The target is a DUF1573 domain-containing protein from Bacteroidota, possibly a single domain of it: MMKSILVTLALMLTVTAVSAQEVSQKKEMDEKMNGPSITFKTVLHEYGDIYKGGDGTFNFVFTNTGNEPLILSKPRSSCGCTVPSWPKEPILPGEDSKIKVTYNTSKIGAFNKTVTVYSNAKNKASIVLRIKGKVVAKPAEALPEKKTSTGAAPINK

The starting design is a 93-residue minibinder: SEELRRIFIRYGEQFLRALVMNLEDAEDDEEMEEIYRKFVAVMMKAVKRFLEAAEDEGEREEIKEEAREFMRRMERIYERARAAMERRRRRRQ

Predicted starting complex, target first:
């Protein structure tokens, strides 16, 4: 009699625990799946050293991990030296897109800049993307040779 | 299917508002055309997903009718934006 009651209570407790956990997981999944959701592959990019005038472009890839269209607003950068390009069209559920960030590498020195991405995402209204690096001078030996063509007329005509 | 209809209606409004705003912010005709082309491509992809999720022929026909009406609304928005850009260009000349 006491053993049957204890087994019955244990079964009821386990069923209740499983049901509560299932409800919690379903509610969490529903909240994540309800509406647009934005998930970036990375939010930090480190260029290392870049030669002056070099390519300062990086693509921050993201996915709409929600169940409604994701719509971005114009991003804001921390300086005019950092120019974002962003998708203006909506991003459908499950699809990828990117924020293309271009750093102006005309000035020597270390940099640490941000781009703030705004959207209708339910998981995050804004996300900060960060780029870091250092612009360094080109070696003099790497500069193209010039000027010999003005002094050396073609021998063959 | 009722859940798909709610998403279609809600999605459609947000889609059209985004189109209007981005066409108004466009700098020239080339940017406007690129924006419009991309919006049409996304709309067609969304419609394809709705058709693939449809349960019967009646639902598919409803989706097609809604998509045709939606496409006409997009075309009117684009034509109005083009006309406004053209007026701006003429005033600058």

The site consists mostly of target loops. It combines nonpolar residues (Pro69, Ile71, Pro90, Leu92 and Pro93) with charged ones (Glu68, Lys88, Glu89 and, on a strand, Glu95). The binder meets it with helix 1, at positions 10 to 22, and helix 2, at positions 35 to 49. All structures and changes in binding described here are predictions, not measurements. Each candidate is compared with the parent sequence, the best design up to that point.

The first candidate carries Phe15→Ile/Val42→Tyr/Lys45→Val. Phe15 rests on target Pro90, Val42 on target Glu89 and Leu92, and Lys45 lies along target Leu92 while pairing with Glu95. The modelled interface deteriorates sharply, and no reliable binding pose emerges. Valine cannot form the salt bridge, and tyrosine may be too large for position 42.

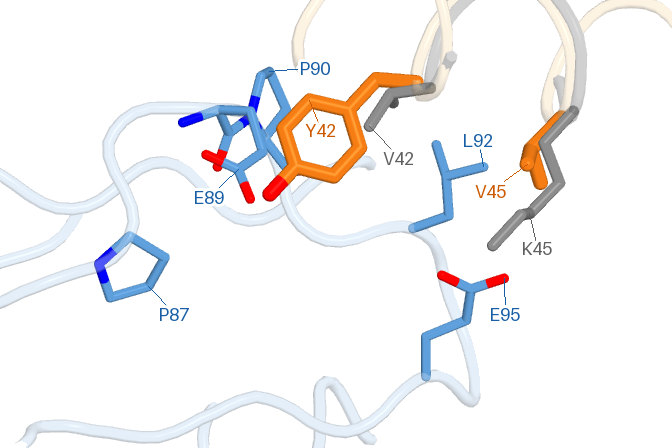
Val42→Tyr/Lys45→Val overlaid on the parent pose near target Glu89, Leu92 and Glu95, with old side chains gray, new ones orange and target residues blue. Only one of the repeated predictions is pictured each time, with dashes for its possible hydrogen bonds; the text goes by what most predictions agree on, which may be fewer bonds.

Phe39→Leu/Arg49→Asp alters helix 2. Phe39 covers target Lys88, Glu89 and Pro90, while Arg49 contacts target Leu92, hydrogen-bonds to the Pro93 backbone and forms a salt bridge with Glu95. This candidate underperforms badly in silico, and its placement is uncertain. Aspartate probably turns attraction to Glu95 into repulsion, though the lost ring may also matter.

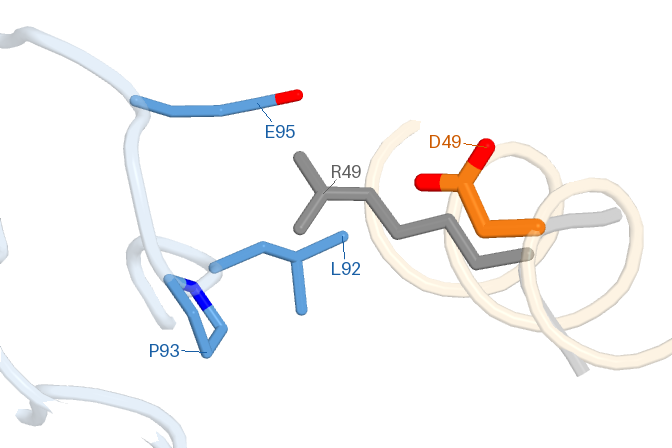
Arg49→Asp overlaid on the parent pose, with target Leu92, Pro93 and Glu95.

In Asn22→Gln/Phe39→Tyr, both original residues touch target Lys88, and Asn22 also hydrogen-bonds to its backbone. The modelled interface improves, and this candidate becomes the parent sequence. Gln22 stays against Lys88, while Tyr39 now supplies the backbone hydrogen bond and retains the ring's packing. Binder Tyr11 gains contact with target Glu68 and Pro93, and Phe15 with Pro69. Binder Gln14 loses its bond to target Asn120, and Arg10 is no longer near the like-charged target Lys122. The added hydroxyl plausibly helps, but neither replacement is tested alone.

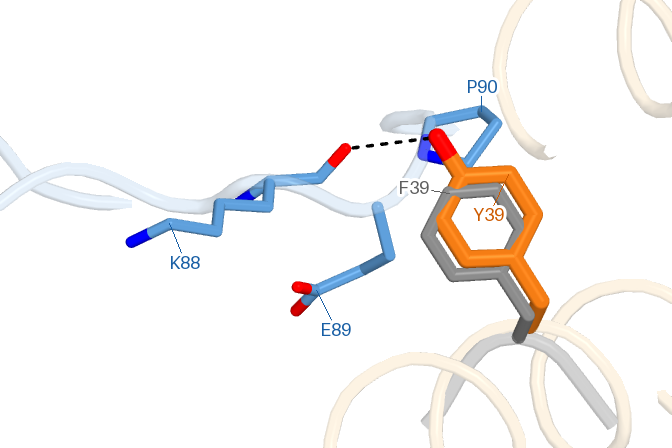
Phe39→Tyr beside target Lys88, Glu89 and Pro90.

Next comes Tyr11→Arg/Lys45→Arg. Tyr11 hydrogen-bonds to the backbone of target Asn67 and lies against Glu68, Pro69 and Pro93; Lys45 spans target Leu92 and Glu95. The candidate underperforms by a wide margin in silico. The arginines form salt bridges with Glu68 and Glu95, respectively, and binder Gln14 regains its bond to Asn120. However, position 11 loses Asn67 and Pro93, position 45 loses Leu92, and binder Phe15 leaves Pro69 and Leu92. Charge pairing apparently cannot make up for this packing.

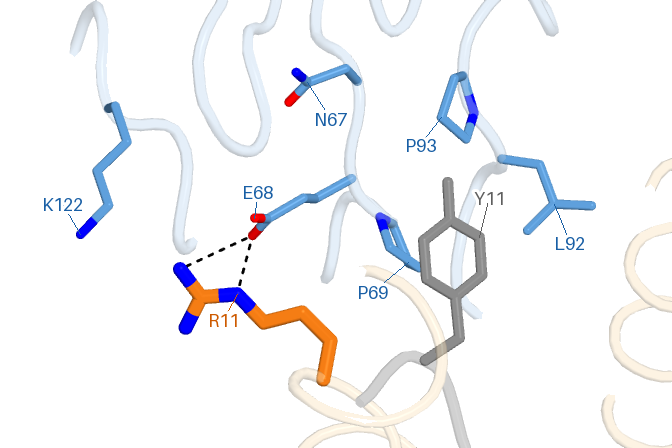
Tyr11→Arg among target Asn67, Glu68, Pro69 and Pro93.

Gln22→Pro/Val42→Ala/Lys45→Glu changes the residues facing target Lys88, Glu89 and Leu92, including the partner of Glu95. The modelled interface deteriorates severely, leaving no dependable pose. Each replacement is a possible cause: proline disrupts helices, alanine covers less of Leu92, and glutamate should repel Glu95.

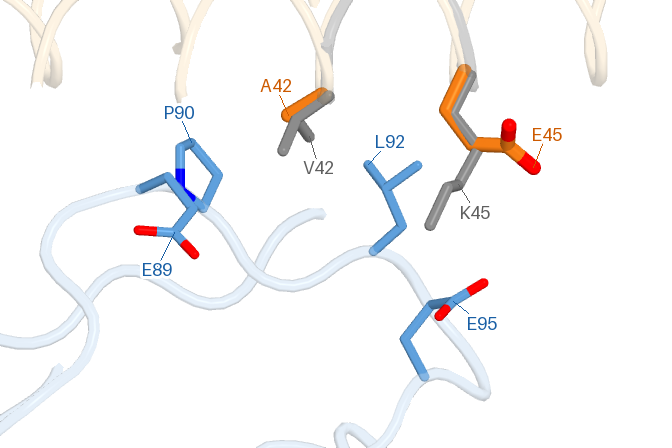
Val42→Ala/Lys45→Glu overlaid on the parent pose near target Glu89, Leu92 and Glu95.

In Lys38→Ile/Tyr39→Glu, the original lysine rests on target Glu89, and the tyrosine covers target Lys88 to Pro90 with a hydrogen bond to the backbone. The pair greatly underperforms in silico and cannot be placed with confidence. Removing a ring and a positive charge while adding an acid probably suits the surroundings of Glu89 poorly.

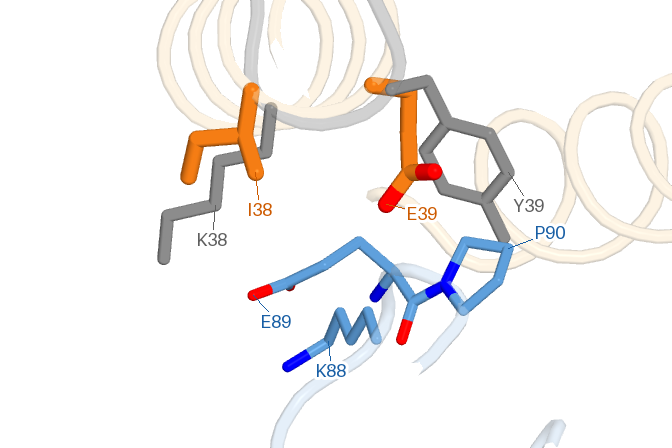
Lys38→Ile/Tyr39→Glu overlaid on the parent pose at target Lys88, Glu89 and Pro90.

Gln22→Glu/Glu31→Ile/Arg49→Thr follows. Gln22 contacts target Lys88, Glu31 only grazes it, and Arg49 engages target Leu92, Pro93 and Glu95. A steep deterioration of the modelled interface results, with the binding geometry unresolved. Threonine is short and neutral, so it is unlikely to reproduce the arginine's interactions.

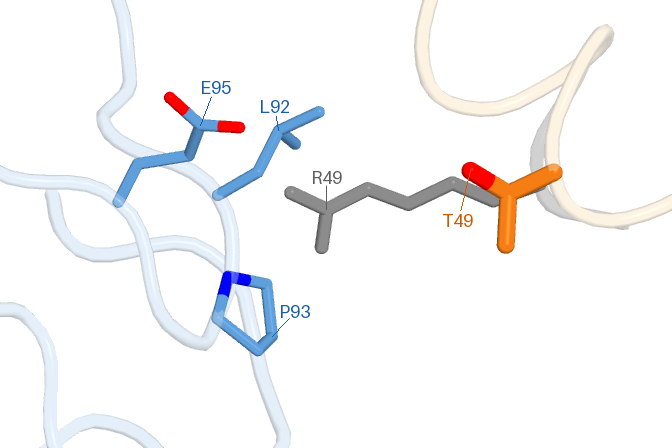
Arg49→Thr overlaid on the parent pose beside target Leu92, Pro93 and Glu95.

Tyr11→Arg/Gln14→Met/Tyr39→Phe involves residues that hydrogen-bond to the target at the Asn67 backbone, Glu68 and the Lys88 backbone, respectively. This candidate underperforms in silico. Arg11 keeps the Asn67 bond but misses Pro93, Met14 only brushes Glu68, Ile71 and Asn120, and Phe39 packs without the hydrogen bond. Binder Phe15 again loses Pro69 and Leu92, suggesting that the Tyr11 ring helps seat its neighbor.

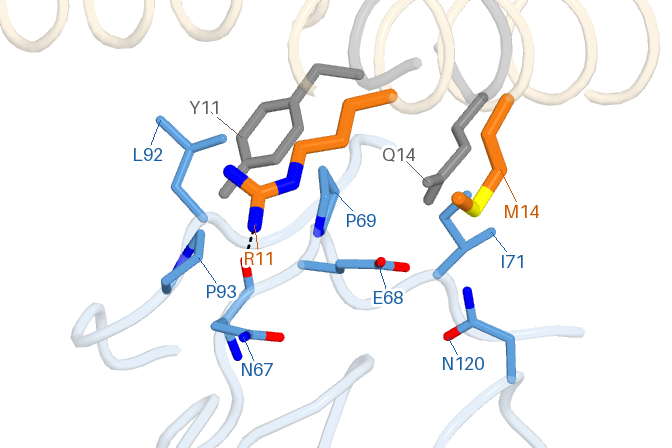
Tyr11→Arg/Gln14→Met near target Asn67, Glu68, Pro69, Ile71 and Asn120.

Tyr11→Val/Ile35→Val/Lys38→Leu replaces the ring over target Glu68, Pro69 and Pro93, together with side chains resting on target Lys88 and Glu89. The modelled interface deteriorates and the binder shifts. Val11 reaches only Pro69, Val35 scarcely meets Lys88, and Leu38 remains on Glu89. A new salt bridge from binder Glu3 to target Lys26 seems insufficient to offset the smaller side chains.

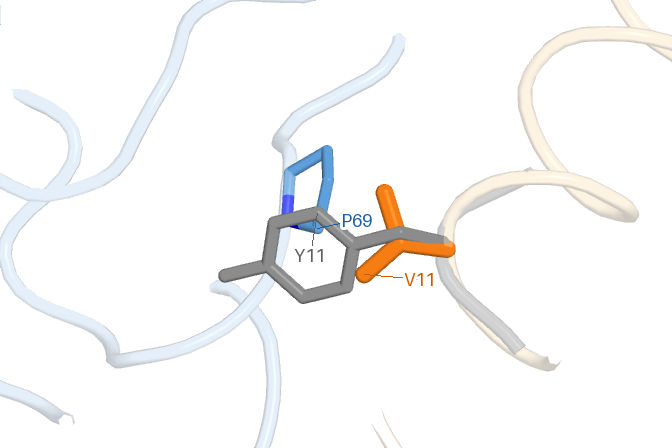
Tyr11→Val beside target Pro69, with the parent binder overlaid on the candidate's pose.

In Gln14→Lys/Ile35→Asp, the glutamine being replaced hydrogen-bonds to target Glu68 and the isoleucine lies against target Lys88. The candidate falls far short of the parent sequence in silico and has no credible pose. Both new charges look complementary to the target, but Ile35 may serve mainly to cover the hydrocarbon part of Lys88, which aspartate would do poorly.

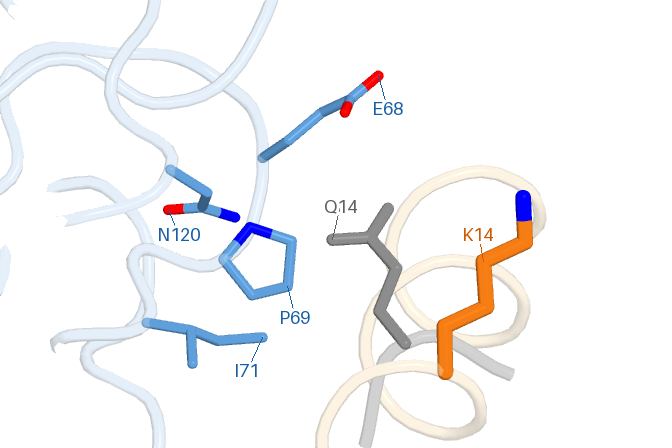
Gln14→Lys overlaid on the parent pose near target Glu68, Pro69, Ile71 and Asn120.

Phe15→Val/Gln22→Lys exchanges a ring touching target Pro69, Pro90 and Leu92 and an amide next to target Lys88. The modelled interface deteriorates greatly, and the binder's position becomes uncertain. Valine may be too short to span the prolines, and Lys22 would bring like charges together.

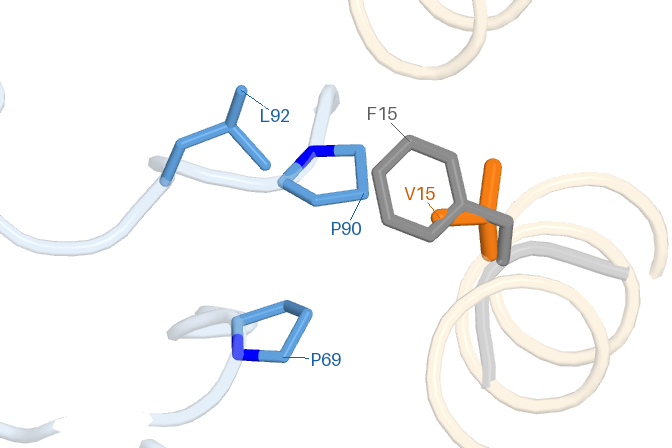
Phe15→Val overlaid on the parent pose among target Pro69, Pro90 and Leu92.

Phe15→Tyr/Arg49→Ala alters the same ring and the arginine that bridges target Pro93 and Glu95. It underperforms heavily in silico, without a trustworthy pose. Alanine can make neither of the arginine's polar bonds, and the new hydroxyl may lack a partner in its nonpolar surroundings.

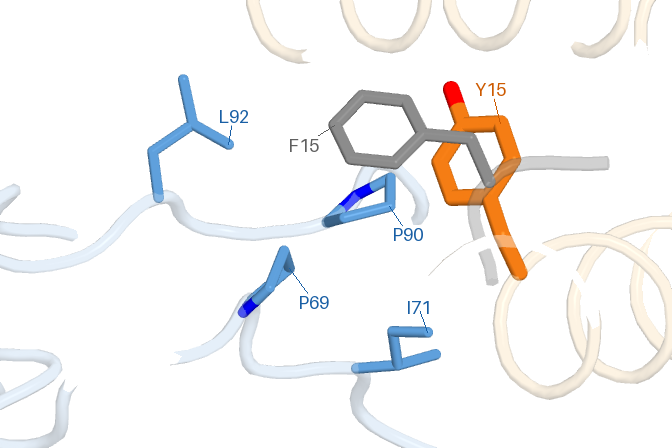
Phe15→Tyr with target Pro69, Ile71, Pro90 and Leu92.

In Ala18→Leu/Gln22→Thr/Arg49→Tyr, the original residues contact target Ile71, Lys88 and the Leu92 to Glu95 stretch, respectively. The modelled interface deteriorates markedly, and no convincing arrangement is found. Leucine may crowd Ile71, while tyrosine lacks the charge to pair with Glu95.

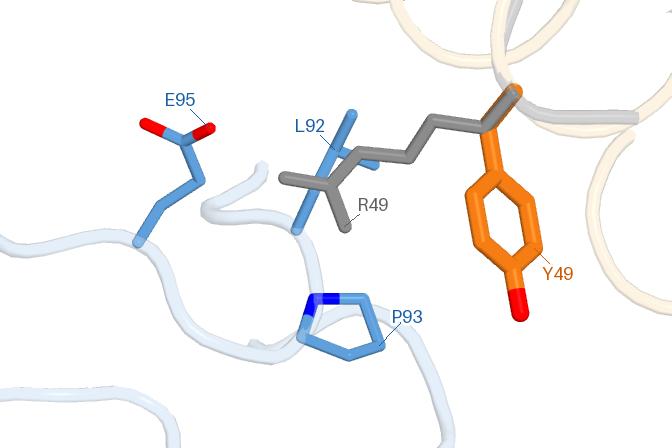
Arg49→Tyr overlaid on the parent pose at target Leu92, Pro93 and Glu95.

Arg10→Asn/Ala46→Val replaces the salt-bridge partner of target Glu68 and a small residue against target Leu92. In silico, the candidate underperforms by a large margin. Asn10 makes no consistent contact, and although Val46 still touches Leu92, the binder moves. Binder Tyr11 loses target Pro93, and Phe15 loses Pro69 and Leu92. Either the missing charge or the added bulk could unseat helix 1.

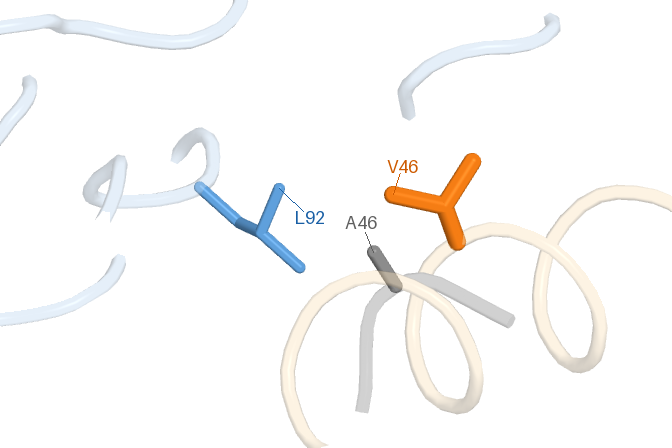
Ala46→Val next to target Leu92.

Tyr11→Leu/Tyr39→Glu/Val42→Phe changes both tyrosines that hydrogen-bond to the target backbone, at Asn67 and Lys88, and the valine on target Glu89 and Leu92. The modelled interface deteriorates drastically and yields no reliable pose. Loss of the tyrosines is a likely cause, and phenylalanine, like tyrosine earlier, may overfill position 42.

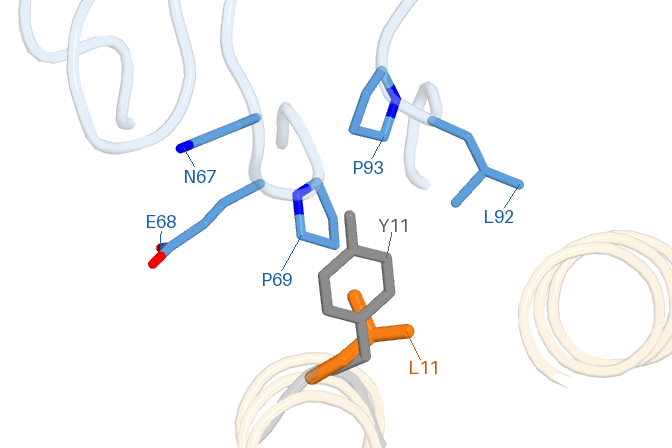
Tyr11→Leu overlaid on the parent pose near target Asn67, Glu68, Pro69 and Pro93.

Gln14→Ile/Phe15→Leu/Ala18→Gly alters helix 1. Gln14 hydrogen-bonds to target Glu68, Phe15 touches target Pro69, Pro90 and Leu92, and Ala18 meets target Ile71. This candidate outperforms the parent sequence in silico and takes its place. Ile14 lies across Glu68, Pro69 and Ile71, Leu15 keeps both prolines, and Gly18 makes little contact. Binder Arg10 gains packing on target Glu68, Gln22 a hydrogen bond to the Lys88 backbone, and Lys38 a salt bridge with Glu89. Packing is lost between Tyr11 and target Glu68, Tyr39 and target Lys88, and Ala46 and target Leu92. Nonpolar coverage by Ile14, perhaps eased by smaller neighbors, is a plausible explanation, though no replacement is isolated.

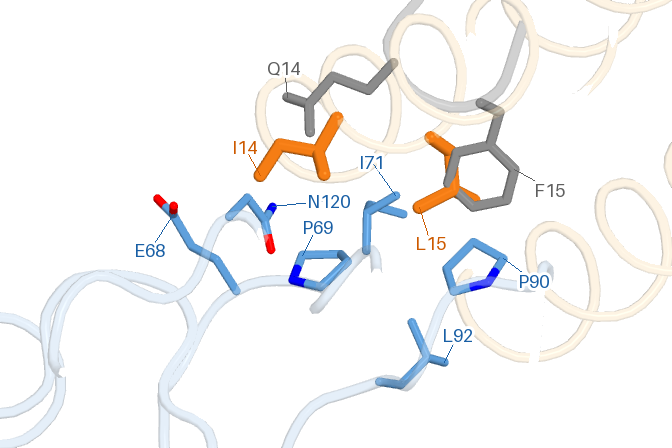
Gln14→Ile/Phe15→Leu against target Glu68, Pro69, Ile71 and Pro90.

The best design therefore carries Gln14→Ile/Phe15→Leu/Ala18→Gly/Asn22→Gln/Phe39→Tyr. It far outperforms the starting design in silico, and its interface is predicted with confidence.

Its sequence is: SEELRRIFIRYGEILLRGLVMQLEDAEDDEEMEEIYRKYVAVMMKAVKRFLEAAEDEGEREEIKEEAREFMRRMERIYERARAAMERRRRRRQ

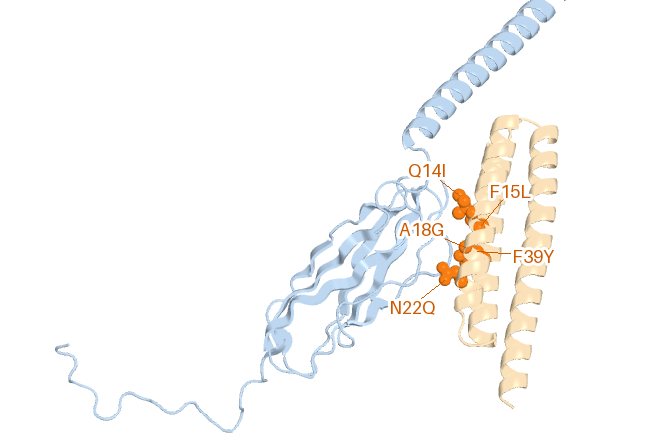
The final complex, with the target pale blue, the binder pale orange and side chains that differ from the start as orange spheres.

For this target, the predictions favor a nonpolar center flanked by positive charges, although the replacements come in groups and individual preferences remain inferences. On helix 1, binder Tyr11, Ile14 and Leu15 together cover target Pro69, Ile71, Pro90, Leu92 and Pro93, with a small residue at position 18. On helix 2, Ile35 rests on target Lys88 and a compact Val42 on Glu89, Pro90 and Leu92. Binder Gln22 hydrogen-bonds to the target backbone at Leu72 and Lys88 and contacts Trp86, while Tyr39 also bonds to the Lys88 backbone. Around these, Arg10 pairs with target Glu68, Lys38 with Glu89, and Lys45 and Arg49 with Glu95.

The predictions disfavor candidates that remove Tyr11, Arg49 or the ring at position 39, place acids at positions 35, 39, 45 or 49, put β-branched residues at position 15, or add bulk at positions 18, 42 or 46. They favor salt bridges that accompany the nonpolar packing over those gained at its expense.